Engineer: What surface does this antibody Fv cover on the PpiC domain of the Clostridium botulinum foldase PrsA?

The target is: PNTMNVSHILVKTEDEAKKVKKRLDAKEDFAKVAKEVSQDGSKDKGGLLGDISYSDSNLDPTFLKAAIALKEGAISNPVHTQFGYHIIKINS

The starting design is: VH: QITLKESGPTLVKPTQTLTLTCTVSGFSLTNSGVNWIRQPPGKALEWLGVIYPKDYKKYNAAFMSRLTITKDNSKNQVVLTMNNMDPVDTATYYCARMTLSVIPRELDYWGQGTLVTVSS VL: DIQMTQSPSSLSASVGDRVTITCKASQDISDNLAWYQQKPGKAPKLLIYDASTRFTGVPDRFSGSGYGTDFTFTISSLQPEDIATYFCQQYKSYPLTFGQGTKLEIK

This is the structural model for those sequences.
Amino acid sequence: PNTMNVSHILVKTEDEAKKVKKRLDAKEDFAKVAKEVSQDGSKDKGGLLGDISYSDSNLDPTFLKAAIALKEGAISNPVHTQFGYHIIKINS
Amino acid sequence: QITLKESGPTLVKPTQTLTLTCTVSGFSLTNSGVNWIRQPPGKALEWLGVIYPKDYKKYNAAFMSRLTITKDNSKNQVVLTMNNMDPVDTATYYCARMTLSVIPRELDYWGQGTLVTVSS
Amino acid sequence: DIQMTQSPSSLSASVGDRVTITCKASQDISDNLAWYQQKPGKAPKLLIYDASTRFTGVPDRFSGSGYGTDFTFTISSLQPEDIATYFCQQYKSYPLTFGQGTKLEIK
């Protein structure tokens, strides 16, 4: 398939993103953390963006590049875009 | 209170350039995208384009050759410029805020719109 | 471009009636669908996003459902203040596209 199923959490600062990463590394539920802290419109869906094409031209290119680099199930370190700082998870 | 308000000329002659200004309040243009949408009389709404906080813009390909969207963050203004106006461009023009996301999202707050008539 | 086909184009109903409006997308948009209300002379207002989630402050008589290509907007018990035009919008991909609108009147 030419898509990946992606979730993310958006926060304003790098320090906030590092705290999110720590919580997720400690096995807190991704969706619960997203609902608590994410500033992205996907907040109410637990950070779920859905199926994203590897060639999606609608998406911020920095975000897309970082997502493509992750293996299934992986959670990124903080990724900086014009929106702030993301923690990205590849669901499948 | 989040508001958006369109301003500019209401009558434009064919071939002239339309310039509309969207003045926003209650949020920062450094944190949210602003879209331009129009509705010709009796027809569906048409999305024209969006400008995001930094160097990220998307335009509807149907209008791309004559459309420019710019902004001034310090003035809370987003400006639509559309060249070579034609009577078919007669429409109510709206600006609207897009919910913050890395993907396209819904338009959560709209201006009341301004009718622009293009005629001799 | 993704076309949104909305029906009916107009609708007349009595206070207390259940009102249903549909939108069909020309291709799969998942749940990336919003519904708006626009009263005459007023700014459009967001009612529903992600196909079924009510925007803040929206009364619970307004609801939405659907996934993929077929979407439904419902007013469970029509109120006099619900006179408006309602339209859907997909945001799966640019360009953003809208249904033609449904003009709702109270008889």

Analyst: It covers strand and loop residues and part of a helix, where hydrophobic and polar side chains mix. All structures and binding effects here come from computation, not measurement. Numbering is sequential along each chain; binder residues carry VH or VL, and the rest are the target's.

Engineer: What does VL S93T do in CDR-L3?

Analyst: It is predicted to be tolerated. Threonine turns a faint contact with Asn58 into a hydrogen bond without evident benefit, so the starting design remains the template.

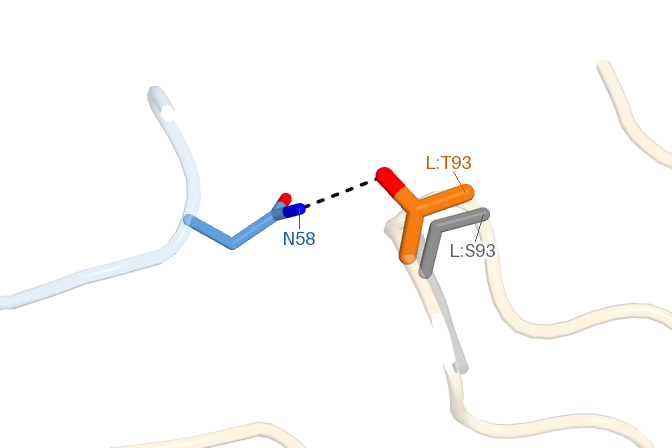
VL S93T beside Asn58, with the old side chain gray, the new one orange and target residues blue. Dashes in these pictures mark polar contacts in a single prediction; the text follows the consensus of the predictions, so the two can differ.

Engineer: And VH K58T/L100R/S101Y/I103A?

Analyst: The predicted effect is strongly negative, and the template stays. Previously VH Lys58 bonded to the Ser57 backbone, VH Ser101 to Asp40, and VH Leu100 and VH Ile103 met hydrophobic residues. The variant cannot be placed reliably, so no single change takes the blame.

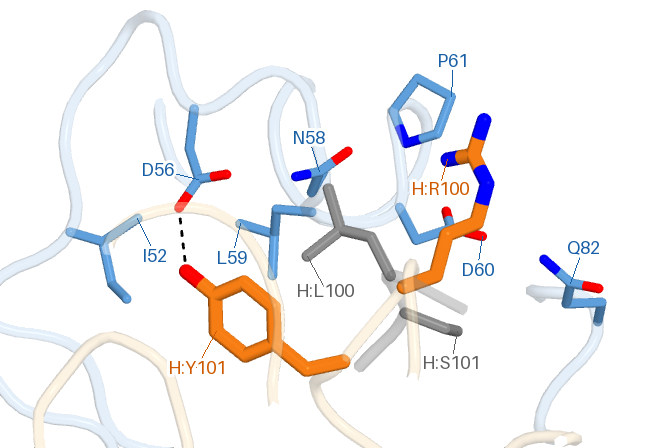
VH S101Y/L100R, with the old binder overlaid on the new pose, near Ile52, Asn58, Leu59 and Gln82.

Engineer: What about VH K54H/K58R/R105L with VL D31W?

Analyst: This comes out ahead in the prediction and becomes the template. VH Arg58 bonds to the backbones of Ser57 and Asn58, where lysine reached only Ser57. VL Trp31 trades a salt bridge with Lys45 for packing against Leu48 and Gly50. VH His54 gives up a backbone bond to Gln82, and VH Leu105 rests against Gly41 instead of bonding to it. Added nonpolar contact may help, but the credit belongs to the group.

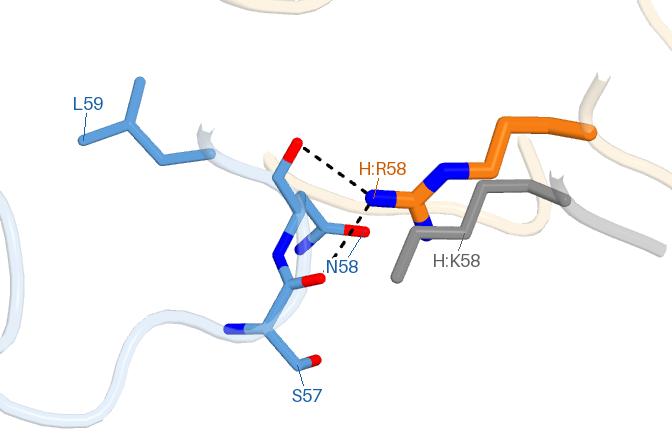
VH K58R with Ser57, Asn58 and Leu59.

Engineer: How does VH S32Y/H54K/L105R with VL W31D fare?

Analyst: It is inferior by the score and is dropped. The Lys45 salt bridge returns at VL Asp31 but disappears at VL Asp50, and the tryptophan packing goes. VH Lys54 regains its Gln82 bond, while VH Tyr32 finds no steady partner. The restored polar contacts apparently cannot offset the losses.

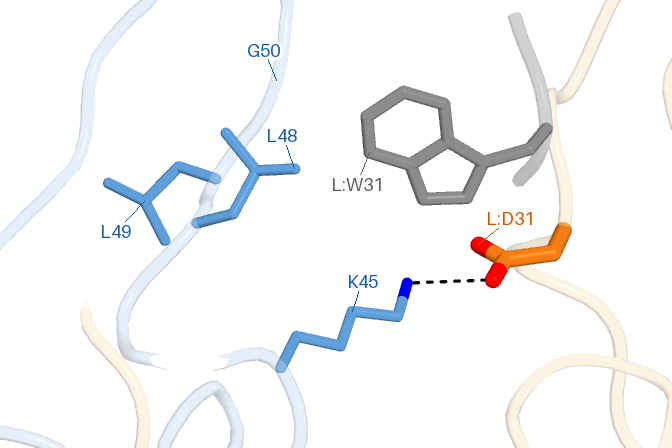
VL W31D with Lys45, Leu48, Leu49 and Gly50.

Engineer: What happens with VH Y56S/R58H/L100H and VL D50F?

Analyst: The round is predicted to be severely damaging and is discarded. It replaces the arginine bonding to Ser57 and Asn58, the leucine against Phe83 and the aspartate paired with Lys45. The new arrangement is too uncertain to show which loss matters.

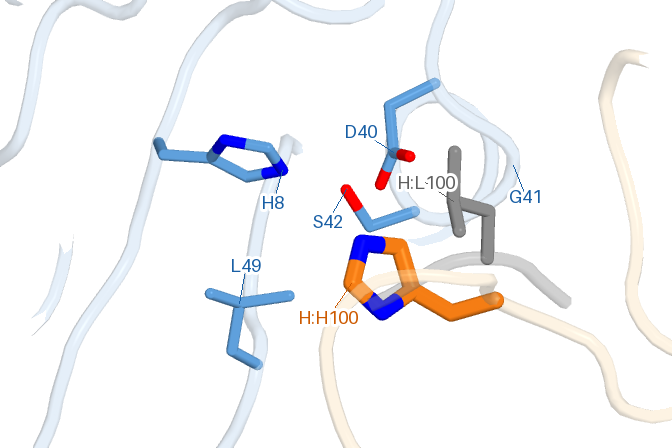
VH L100H, with the old binder overlaid on the new pose, near His8, Asp40, Gly41 and Leu49.

Engineer: And VH V102L with VL W31A/S93V/Y94N?

Analyst: This is predicted to destabilize the complex greatly, so the template holds. VH Val102 normally nestles among His8, Leu49, Leu59, Phe63 and Phe83, where leucine may be too large. But the aromatic side chains against Leu48 and Asn58 also go, and no dependable structure separates these explanations.

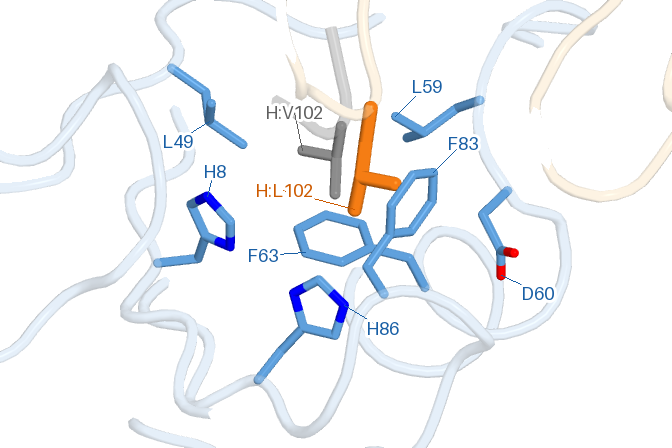
VH V102L with His8, Leu49, Leu59, Phe63 and Phe83.

Engineer: What of VH M98S/I103M with VL W31D/S93T?

Analyst: It falls far behind in the prediction and is not kept. VH Met103 reaches beyond Leu49 to Ile52 and Leu59, but VH Val102 loses Phe63, VH Leu105 loses Gly41, and VL Asp31 has no steady contact. The longer reach may come at the expense of the surrounding fit.

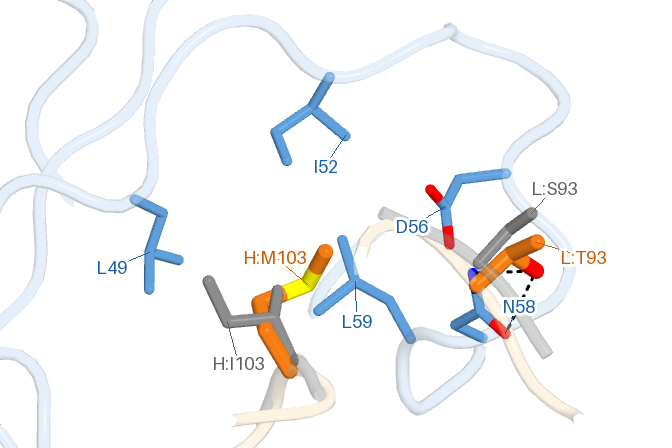
VH I103M and VL S93T with Leu49, Ile52, Asn58 and Leu59.

Engineer: And VH R58W alone?

Analyst: The predicted effect is negative, so arginine stays. Tryptophan lies against Ser57 and Asn58 without arginine's hydrogen bonds to their backbones. This suggests the target loop prefers a flexible hydrogen-bond donor to aromatic bulk.

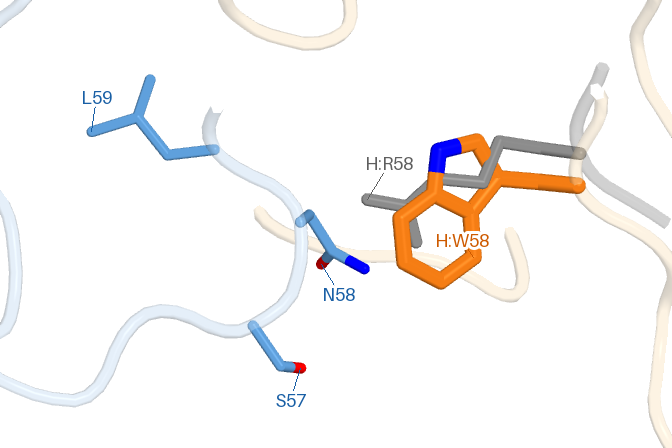
VH R58W with Ser57, Asn58 and Leu59.

Engineer: What does VH T99P do in CDR-H3?

Analyst: It is predicted to be advantageous and joins the template. Threonine only grazed Gly41 and proline makes no steady contact, so the contacts do not explain the gain. Proline restricts the backbone and might hold the loop in a useful shape.

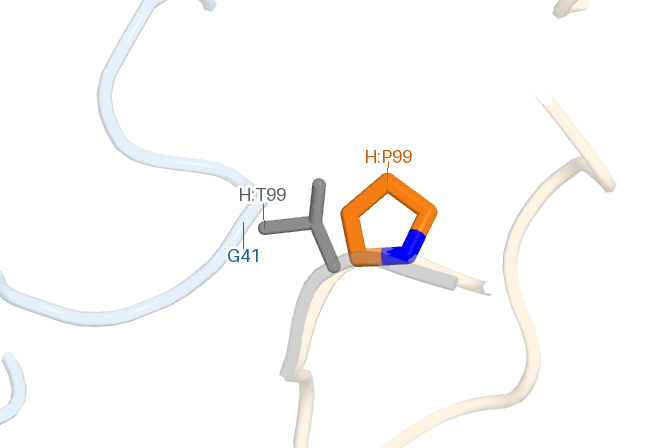
VH T99P with Gly41.

Engineer: How about VH Y52M/H54Y with VL D50Q/K92M?

Analyst: By the score it is far inferior, and it is set aside. VH Tyr54 keeps histidine's contacts, but VH Met52 loses Phe83, VL Gln50 cannot form the Lys45 salt bridge, and VL Met92 loses the bond to the Asp51 backbone. VH Val102 also loses its backbone bond to Asp40. These losses plausibly add up.

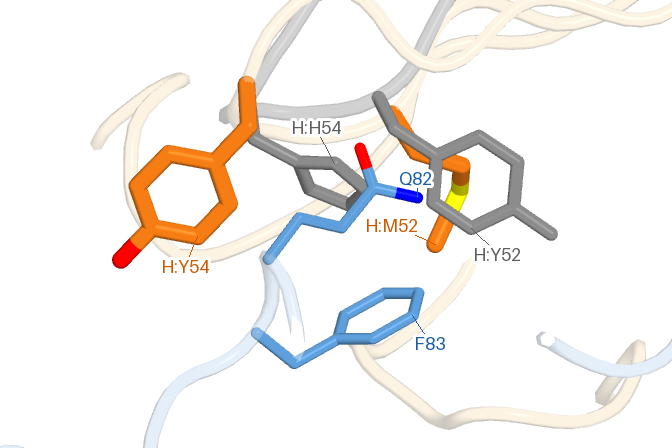
VH H54Y/Y52M with Gln82 and Phe83.

Engineer: And VH H54K/L105R with VL W31D/S93T?

Analyst: That is predicted to be highly damaging, leaving the template as it is. VL Asp31 pairs with Lys45 and VL Thr93 bonds to Asn58, but VH Lys54 only brushes Gln82, VH Arg105 leaves Gly41, and the tryptophan contacts vanish. Again, polar gains seem a poor exchange for packing.

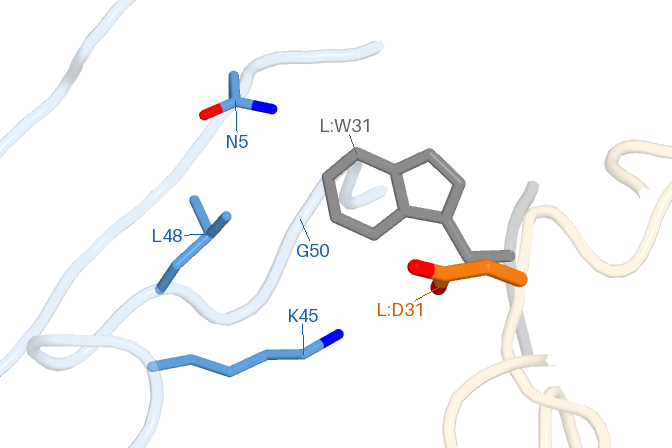
VL W31D with Asn5, Lys45, Leu48 and Gly50.

Engineer: What about VH N31D in CDR-H1?

Analyst: The predicted effect is neutral, and it is not adopted. Neither residue steadily contacts the target. Elsewhere, some packing against Gln82 and Phe83 gives way to a bond from VH His54 to the Gln82 backbone.

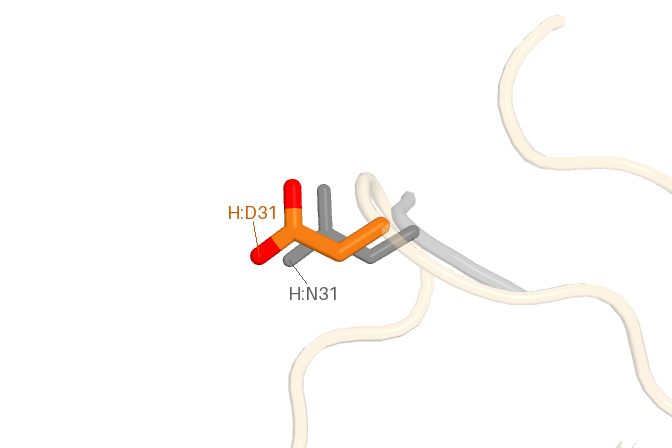
VH N31D, with no target residue close enough to draw.

Engineer: And VH H54M in CDR-H2?

Analyst: It comes out level in the prediction, so histidine stays. Methionine merely skims Gln82, whereas histidine lay against Gln82 and Phe83. The VH Tyr52 contact with Phe83 and the VL Asp50 salt bridge also lapse, suggesting neither is essential.

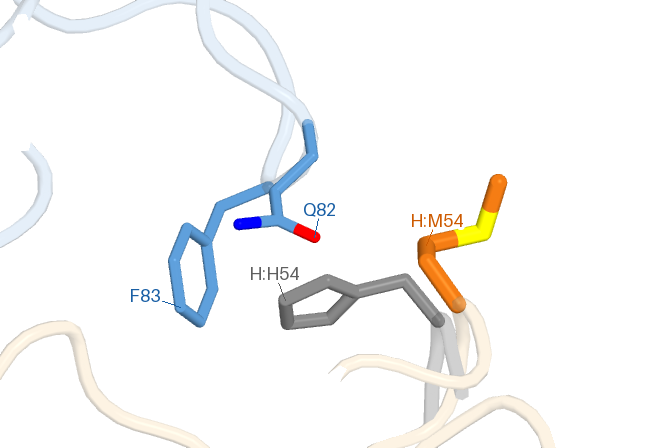
VH H54M with Gln82 and Phe83.

Engineer: What does VH H54G do?

Analyst: It is predicted to be tolerated, without displacing the template. Glycine keeps only a faint Gln82 contact, while VH Tyr56 picks up Asp60 and Phe83, perhaps compensating for the missing ring.

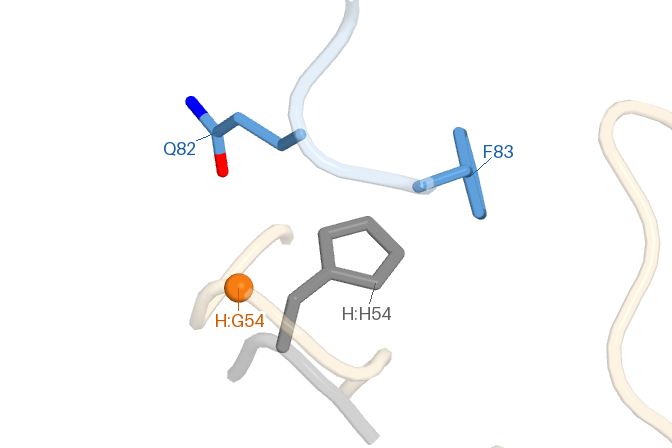
VH H54G with Gln82 and Phe83.

Engineer: And VH L100Y in CDR-H3?

Analyst: This is predicted to stabilize the complex and is carried forward. Like leucine, tyrosine bonds backbone to backbone with Gly41 and leans on Phe83. An aromatic ring may suit that phenylalanine better, though the unchanged partners cannot establish why.

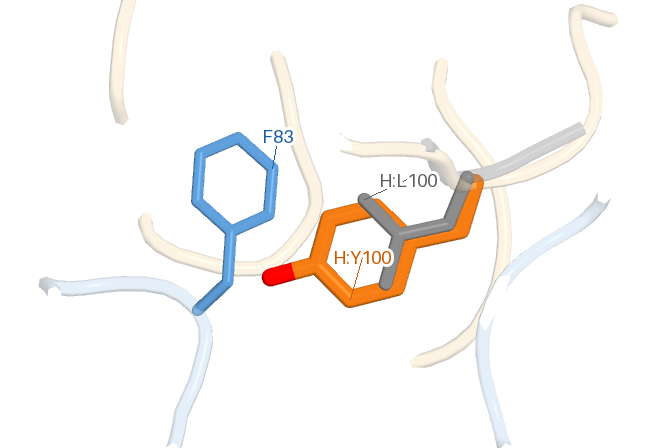
VH L100Y with Phe83.

Engineer: Which design is best overall?

Analyst: The one carrying VH K54H/K58R/T99P/L100Y/R105L and VL D31W, which comes out far ahead of the start in the prediction.

Its sequence is: VH: QITLKESGPTLVKPTQTLTLTCTVSGFSLTNSGVNWIRQPPGKALEWLGVIYPHDYKRYNAAFMSRLTITKDNSKNQVVLTMNNMDPVDTATYYCARMPYSVIPLELDYWGQGTLVTVSS VL: DIQMTQSPSSLSASVGDRVTITCKASQDISWNLAWYQQKPGKAPKLLIYDASTRFTGVPDRFSGSGYGTDFTFTISSLQPEDIATYFCQQYKSYPLTFGQGTKLEIK

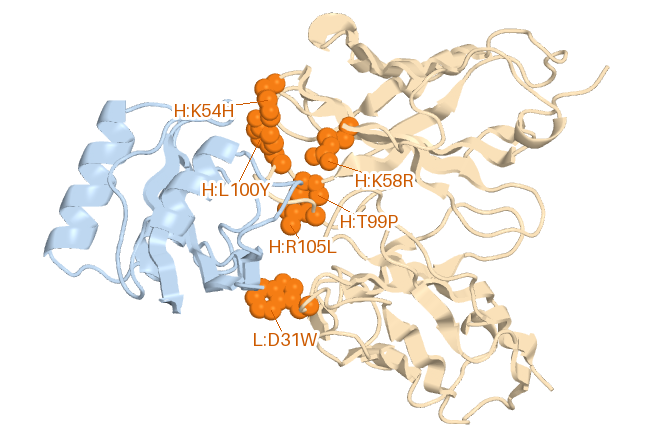
The final complex, with the target pale blue, the binder pale orange and side chains differing from the start as orange spheres.

Engineer: What does this target want from a binder?

Analyst: The predictions favor a largely hydrophobic CDR-H3, with compact VH Val102 among Leu49, Leu59, Phe63 and Phe83, aromatic VH Tyr100 against Phe83, VH Ile103 on Leu49 and VH Leu105 on Gly41. VL Trp31 extends the packing to Leu48 and Gly50. Polar partners complete the interface: VH Ser101 for Asp40, VH Arg58 and the VL Tyr94 backbone for Asn58, VL Asp50 for Lys45 and VL Lys92 for Asp51.

Single changes support VH Pro99, VH Tyr100 and arginine over tryptophan at VH position 58, and suggest VH position 54 is permissive. The other preferences rest on contacts and grouped changes. The predictions disfavor returning charges to VL position 31 and VH position 105 together, or stripping several established contacts at once, and an extra hydrogen bond alone need not help.